An aspartate on a helix, flanked by hydrophobic residues and further acidic ones, marked the site on the target, an EthD family reductase from Actinomycetota. The binder was an antibody Fv. All structures were predicted, and every verdict on binding was computed from them rather than measured.

Target: MIKTVTLLARRPDLTSEQFHDHWKNVHAPLVLAMSRVRRYVQCRPLVVPGREAPCDGVAEVWYDSVEDFLATADSPEYERLLDDEKNFMGAKTQDSVFVIVEEDEILAG

Starting Fv: VH: EVKLEESGAELVRPGASVTLSCAASGYTFTSDSVHWVKQPPVGGLEWIGTLNPKFNLTAYNQNFKGRATLTADKSSSTAYMELRSLTSEDSAVYYCTRVKRFSSDDDYYKATEYWGQGTSVTVSS VL: DIQMTQSPSSLSASLGGKVTITCQSSQDIEGYLGWYQHKPGKGPRLLIHYTSTLLPDIPSRFSGSGSGRDYSFSISNLEPEDTATYYCLQQGVFPRTFGAGTKLELK

Backbone model:
């Protein structure tokens, strides 16, 4: 089991509400169209007084294997996903933080 | 125009290694995976493996795992395949290709399949 | 790796006739299967993608069908240029895998 983690920045001309609405209601169905995705979590930063969040969202996507991620990346569903990123994400998100990880579960539950 | 230009023919001895190249032009190299296919003189086509140059991730057919290594040089838009411990069974034409799968929702989808011209490898004593 | 069982291994058929080739995968590939034509001295040519969709410029006498693990490919109104080896390729799981091929000869 592997996971991809992406820190998202909103497109500068969108409000936070417009960004999150598109991400949840328009972008998320495109992720769900990718049959190899096992789990998908959208993390919204909490508003914490005196602490500016470093991103507008965190996307976590699980696959069974690196091979399944490669198959997904080589699909028209993924191409549609990438095309939609232009509608709500800022240009720097792709290059700033993206990581593919394995999880070591230290404490379940 | 999309092109995949493969390196020239190779004559090698058993036990040696060979590195084949596939120079891509006419598209953004990191936007698609590069795949490698074996065409033996007798028998069927065999998919060797895949390299995604954006993520630098690879997947291999079990028959080539441990003997094939796929790499890429983004600055030259060139994919490489190293085959090690060659035997006469490895004598074949090797293709690089840019191929995407399609879904039923893509009746007018524009993805175009491109193949290199093939590289002949002959393994003989 | 998914195994693809392609049948038959060879066919001999008459001009104007029809042939059918089958492929069975070792697991569900969700319709992600293409059919290729391969002639000596040339690279493989994709005819049909995603089970049944013909590529541009491929004649309608070529057809494909199937789902799950069971797929078929047919050529009707056989012409001399149809002499070739035909392969299925599954793209549902990495690594991609070819069927063993079917050599078609016309009399």
């Amino acid at each position: 089991m592997i996971k991809t983690v992406t820190l998202l920045a909103r497109r500068p001309d969108l409000t936070s509400e417009q960004f999150h609405d598109h991400w949840k209601n328009v972008h998320a169905p495109l992720v769900l169209a990718m049959s190899r995705v096992r789990r998908y979590v959208q993390c919204r930063p909490l508003v914490v007084p005196g602490r500016e969040a470093p991103c507008d969202g965190v996307a976590e996507v699980w696959y069974d294997s690196v091979e399944d991620f490669l198959a997904t990346a080589d699909s028209p569903e993924y191409e549609r996903l990438l095309d939609d990123e232009k509608n709500f994400m800022g240009a720097k998100t792709q290059d700033s933080v993206f990581v593919i990880v394995e999880e070591d579960e230290i404490l379940a539950g | 125009e999309v092109k995949l230009e493969e390196s020239g023919a190779e004559l090698v001895r058993p036990g040696a290694s060979v590195t084949l190249s596939c120079a891509a032009s006419g598209y953004t190299f990191t936007s698609d995976s590069v795949h490698w296919v074996k065409q033996p003189p007798v028998g069927g086509l065999e998919w060797i493996g895949t390299l995604n140059p954006k993520f630098n991730l690879t997947a291999y057919n079990q028959n080539f795992k441990g003997r094939a290594t796929l790499t890429a040089d983004k600055s030259s838009s060139t994919a490489y395949m190293e085959l090690r411990s060659l035997t006469s069974e490895d004598s074949a034409v090797y293709y690089c290709t840019r191929v995407k799968r399609f879904s039923s929702d893509d009746d007018y989808y524009k993805a175009t399949e491109y193949w290199g011209q093939g590289t002949s490898v002959t393994v003989s004593s | 790796d998914i195994q693809m069982t392609q049948s038959p291994s060879s066919l001999s058929a008459s001009l104007g006739g029809k042939v059918t080739i089958t492929c069975q995968s070792s697991q569900d590939i969700e319709g992600y299967l293409g059919w290729y034509q391969h002639k000596p001295g040339k690279g493989p040519r994709l005819l049909i993608h995603y089970t049944s969709t013909l590529l541009p410029d491929i004649p309608s006498r070529f057809s494909g069908s199937g789902s799950g693990r069971d797929y078929s490919f047919s050529i009707s109104n056989l012409e001399p240029e149809d002499t070739a080896t035909y392969y299925c390729l599954q793209q549902g799981v990495f690594p991609r895998t070819f069927g063993a091929g079917t050599k078609l000869e016309l009399k």

Numbering is sequential along each chain. Binder residues are labelled heavy or light, and unlabelled ones belong to the target. At the start, the aspartate, Asp74, formed a salt bridge with light Arg96. Each round edited the best design so far, called the template.

## Round 1: heavy Val99 to Arg

Heavy Val99, in CDR-H3, had no steady contact with the target. Changing it to Arg was expected to enhance affinity, and this design became the template. The arginine formed a salt bridge with Glu79, while heavy Arg101 paired with Asp83 and heavy Tyr109 hydrogen-bonded to Glu77. A long, positive side chain probably suited this acidic helix.

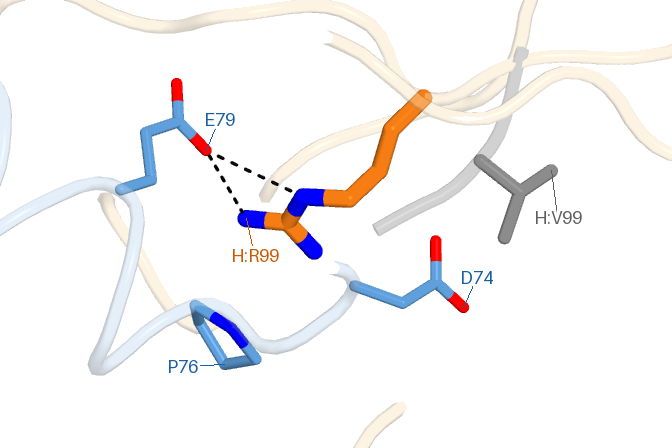
Heavy Val99 to Arg near Asp74, Pro76 and Glu79, with the old side chain gray, the new one orange and target residues blue. These views use one predicted model apiece and draw its polar contacts as dashes; the text goes by what most predictions agree on, which may be fewer bonds.

## Round 2: light Phe94 to Asn

Light Phe94 of CDR-L3, which lay against Leu70, Ala71 and Asp74, was replaced by Asn. By the model, the variant was far less likely to bind, and it was dropped. Asparagine reached only Leu70, and heavy Asp32 came close to the like-charged Glu79. A small polar group probably covered this largely hydrophobic patch poorly.

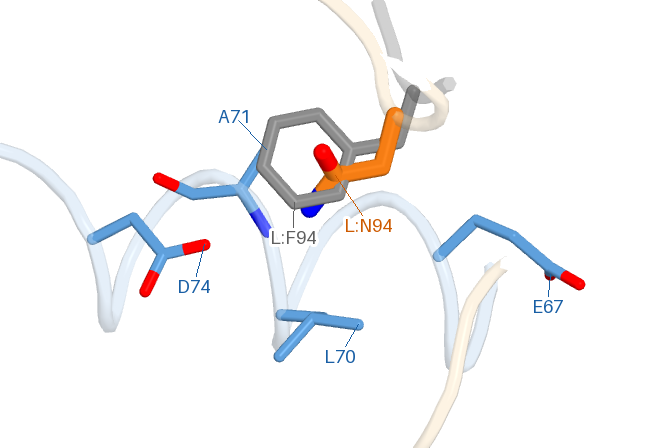
Light Phe94 to Asn, with Glu67, Leu70, Ala71 and Asp74.

## Round 3: light Tyr32 to Ser

In CDR-L1, light Tyr32 packed against Glu77 and hydrogen-bonded to it. The design with Ser ranked lower, so the template stood. Serine made no lasting contact, and the bridge from heavy Arg101 to Asp83 disappeared. Although serine kept a hydroxyl, it was apparently too short to reach the glutamate.

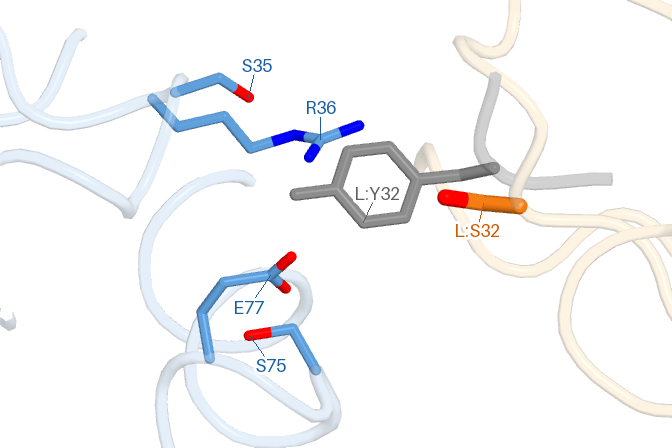
Light Tyr32 to Ser, with Ser35, Arg36, Ser75 and Glu77.

## Round 4: light Phe94 to Trp

Light Phe94, still resting on Leu70, Ala71 and Asp74, was enlarged to Trp. The result was expected to be a weaker binder and was set aside. Tryptophan lay on Glu67 instead, and heavy Arg101 and heavy Tyr108 lost contacts with Asp83. Together with round 2, this suggested that the patch needed a hydrophobic group of about phenylalanine's size.

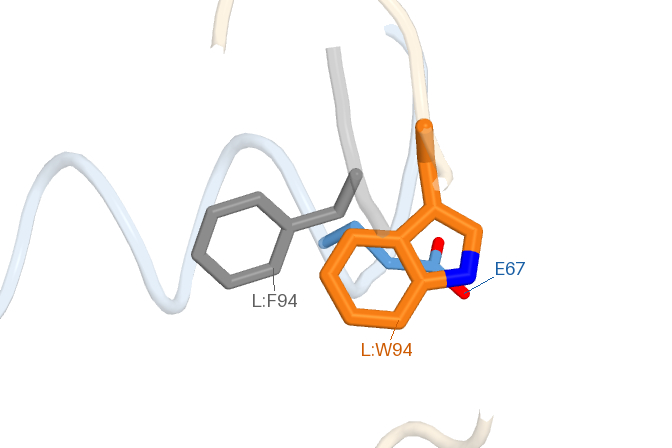
Light Phe94 to Trp, beside Glu67.

## Round 5: heavy Tyr108 to Ala

Heavy Tyr108 of CDR-H3 spanned Pro76, Glu79, Arg80 and Asp83, hydrogen-bonding to the last. Trimming it to Ala was predicted to reduce affinity, and tyrosine was retained. Alanine touched only Arg80, and heavy Tyr109 lost its hydrogen bond to Glu77. The ring had probably both covered the helix and steadied its neighbour.

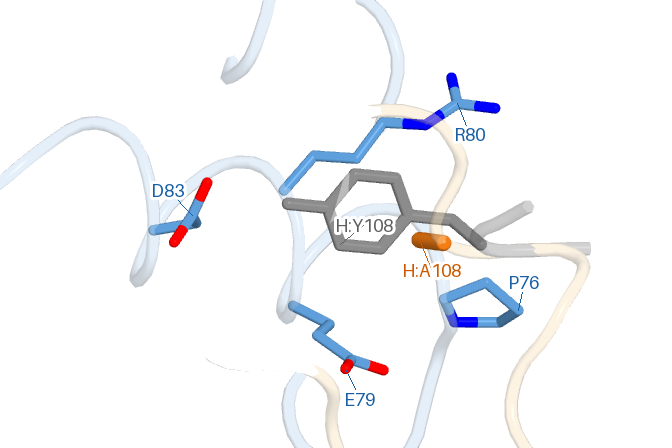
Heavy Tyr108 to Ala, with Pro76, Glu79, Arg80 and Asp83.

## Round 6: heavy Asn52 to Tyr

Tyr replaced heavy Asn52, a CDR-H2 residue in contact with Leu70. This variant ranked below the template and was discarded. Tyrosine kept Leu70, added Ala73 and hydrogen-bonded to Asp74, but heavy Leu57 left Val66 and Phe69, and heavy Tyr108 left Glu79. The bulkier residue seemed to gain its contacts at the expense of existing packing.

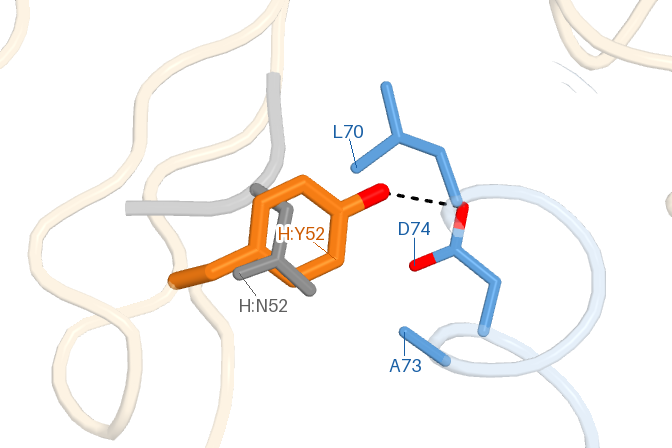
Heavy Asn52 to Tyr, with Leu70, Ala73 and Asp74.

## Round 7: heavy Tyr109 to Trp

Heavy Tyr109 of CDR-H3 sat on Pro76 and hydrogen-bonded to Glu77. With Trp there, the model made binding less likely, and the edit was not kept. Tryptophan packed against both residues without the hydrogen bond, and heavy Tyr108 came away from Asp83. The larger ring may have displaced the adjacent tyrosine.

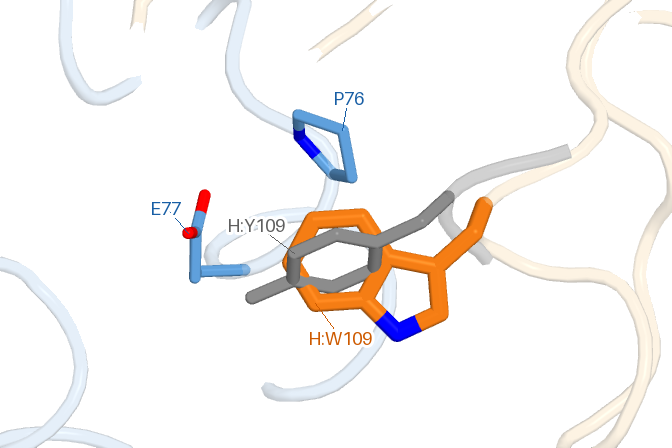
Heavy Tyr109 to Trp, with Pro76 and Glu77.

## Round 8: heavy Phe55 to Ser

Heavy Phe55, which packed against Phe69, Ala73 and Phe98 from CDR-H2, was changed to Ser. A much weaker binder was predicted, leaving the template unchanged. Serine only grazed Phe69 and Ile100, and heavy Asn52 lost Leu70. Removing the ring likely uncovered a hydrophobic surface where helix and strand met.

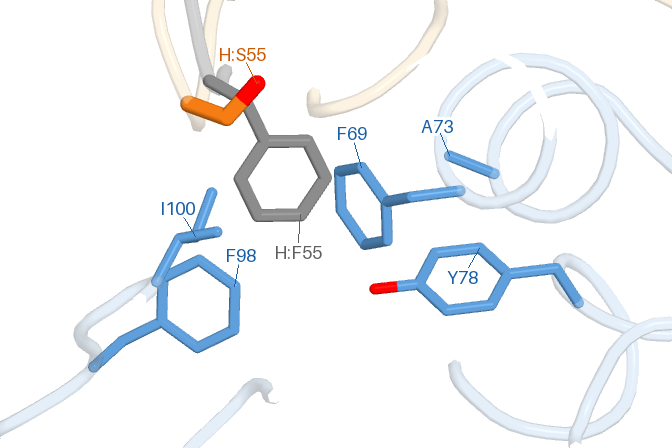
Heavy Phe55 to Ser, with Phe69, Ala73, Tyr78, Phe98 and Ile100.

## Round 9: heavy Arg101 to Tyr

Heavy Arg101 of CDR-H3 formed salt bridges with Glu79 and Asp83. Its replacement by Tyr ranked higher and became the template. The ring lay across Ser75, Pro76 and Glu79, and heavy Ser103 now touched Glu79 and Asp83, although heavy Tyr108 lost Glu79. Broad packing was apparently worth more here than charge pairing, perhaps because heavy Arg99 already supplied a positive charge nearby.

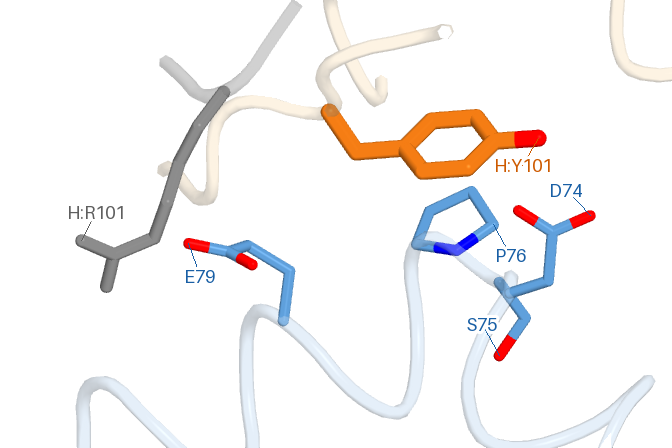
Heavy Arg101 to Tyr, with Asp74, Ser75, Pro76 and Glu79.

## Round 10: heavy Ser103 to Val

Heavy Ser103, the CDR-H3 residue now against Glu79 and Asp83, was changed to Val. Expected affinity stayed about the same, and serine remained. Valine kept those contacts and added Arg80. A nonpolar group probably had little to gain among charged side chains.

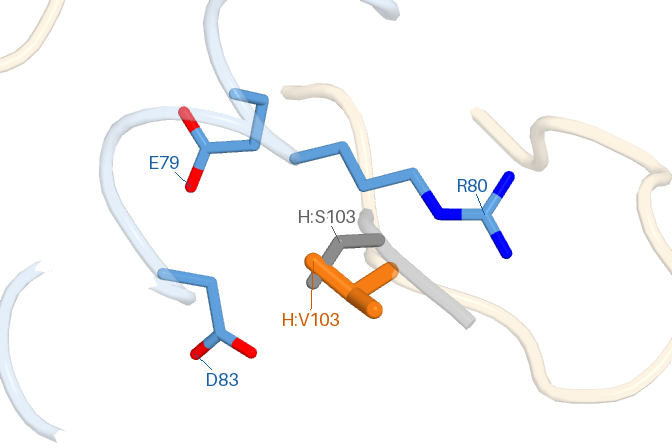
Heavy Ser103 to Val, with Glu79, Arg80 and Asp83.

## Round 11: heavy Ser104 to Asp

Asp was placed at heavy Ser104, a CDR-H3 position with no regular target contact. The design ranked about level with the template and was not adopted. Aspartate also stayed clear of the target, which likely explained the tolerance. Elsewhere, heavy Tyr108 gained packing on Pro76 and Glu77, heavy Ser103 left Glu79, and light Gln91 lost a backbone hydrogen bond to Arg36.

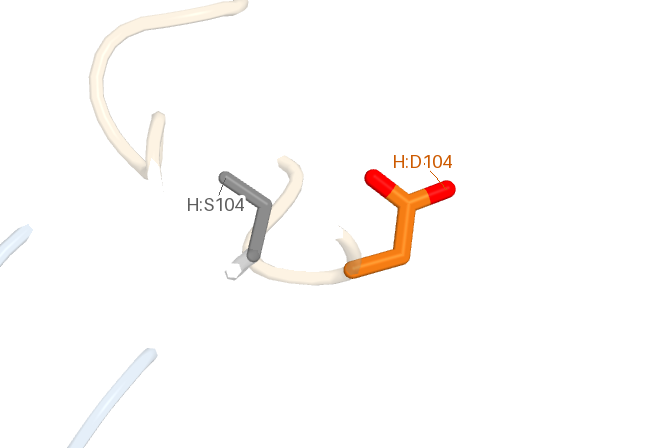
Heavy Ser104 to Asp, with no target residue close enough to be drawn.

## Round 12: heavy Ser103 to Ile

Heavy Ser103, still touching Glu79 and Asp83, was next changed to Ile. By the model, binding was about as likely as before, and the template held. Isoleucine contacted the same residues as valine had, again suggesting that hydrophobic bulk earned little on this charged surface.

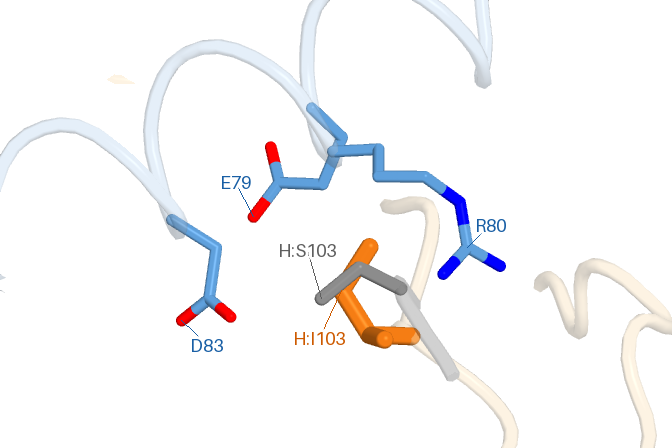
Heavy Ser103 to Ile, with Glu79, Arg80 and Asp83.

## Round 13: light Gly92 to Val

Light Gly92 of CDR-L3 hydrogen-bonded to Arg36 through its backbone. The Val variant was expected to be a stronger binder and took over as the template. Valine only brushed Arg36 and Ala71, and the backbone bonds from light positions 91 and 92 to Arg36 were lost. However, light Glu30 gained a salt bridge with that arginine. The benefit was probably indirect, arising from this change of partner.

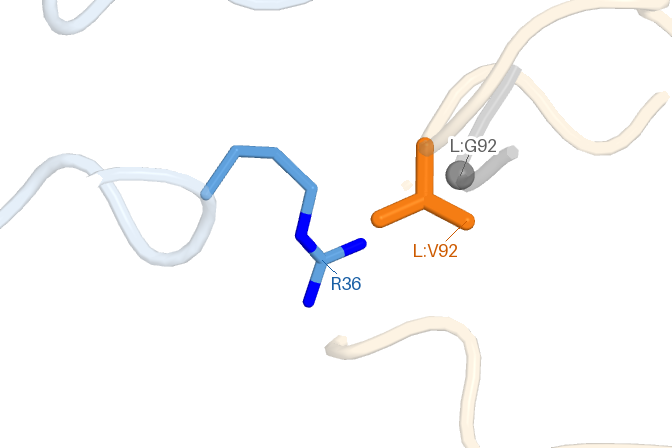
Light Gly92 to Val, beside Arg36.

## Round 14: heavy Tyr109 to Val

Heavy Tyr109, by now packing only on Pro76, was changed to Val. The ranking hardly moved, and tyrosine was kept. Valine touched Pro76 and Arg80. The position seemed to tolerate a smaller side chain better than a larger one, although Trp had been tried on an earlier template.

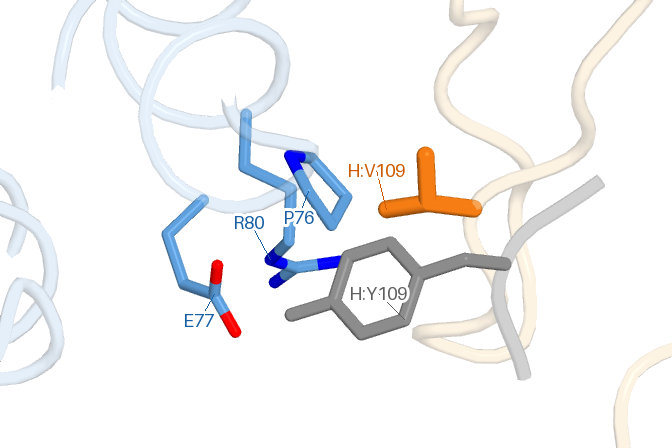
Heavy Tyr109 to Val, with Pro76, Glu77 and Arg80.

## The final design

The best design came from round 13 and carried heavy Val99 to Arg, heavy Arg101 to Tyr and light Gly92 to Val. It ranked far higher than the start, and its interface was predicted with confidence.

Final Fv: VH: EVKLEESGAELVRPGASVTLSCAASGYTFTSDSVHWVKQPPVGGLEWIGTLNPKFNLTAYNQNFKGRATLTADKSSSTAYMELRSLTSEDSAVYYCTRRKYFSSDDDYYKATEYWGQGTSVTVSS VL: DIQMTQSPSSLSASLGGKVTITCQSSQDIEGYLGWYQHKPGKGPRLLIHYTSTLLPDIPSRFSGSGSGRDYSFSISNLEPEDTATYYCLQQVVFPRTFGAGTKLELK

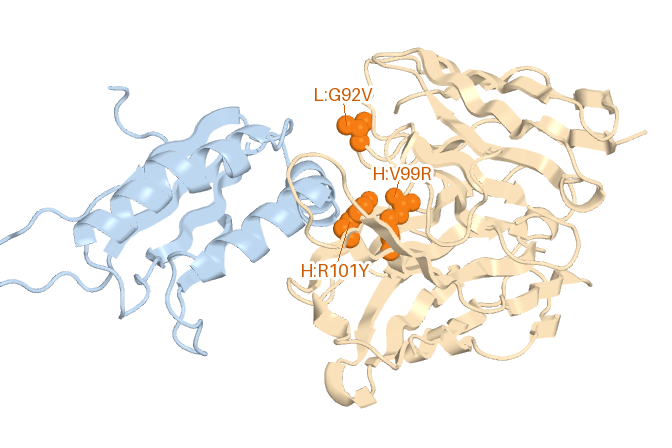
The final complex, with the target pale blue, the binder pale orange and side chains that differ from the start as orange spheres.

## What the predictions favored

The predictions depended most on heavy Phe55 against Phe69 and Phe98, and on light Phe94 against Leu70, Ala71 and Asp74. Asp74 itself ended with a salt bridge to light Arg96 and a hydrogen bond to heavy His35, neither of them tested by an edit.

Along the acidic helix, the model favored tyrosine at light 32, heavy 101 and heavy 108, and arginine at heavy 99, although the bridge from that arginine and the contacts of heavy Tyr108 were not evident in the final interface. Valine was preferred at light 92, with light Glu30 pairing with Arg36. Heavy 103 and 104 were indifferent to the edits tried.

The changes to avoid, by these predictions, were small polar residues in place of either phenylalanine, shortening light Tyr32 or heavy Tyr108, and oversized rings at light 94, heavy 52 or heavy 109, where added bulk came with lost contacts elsewhere.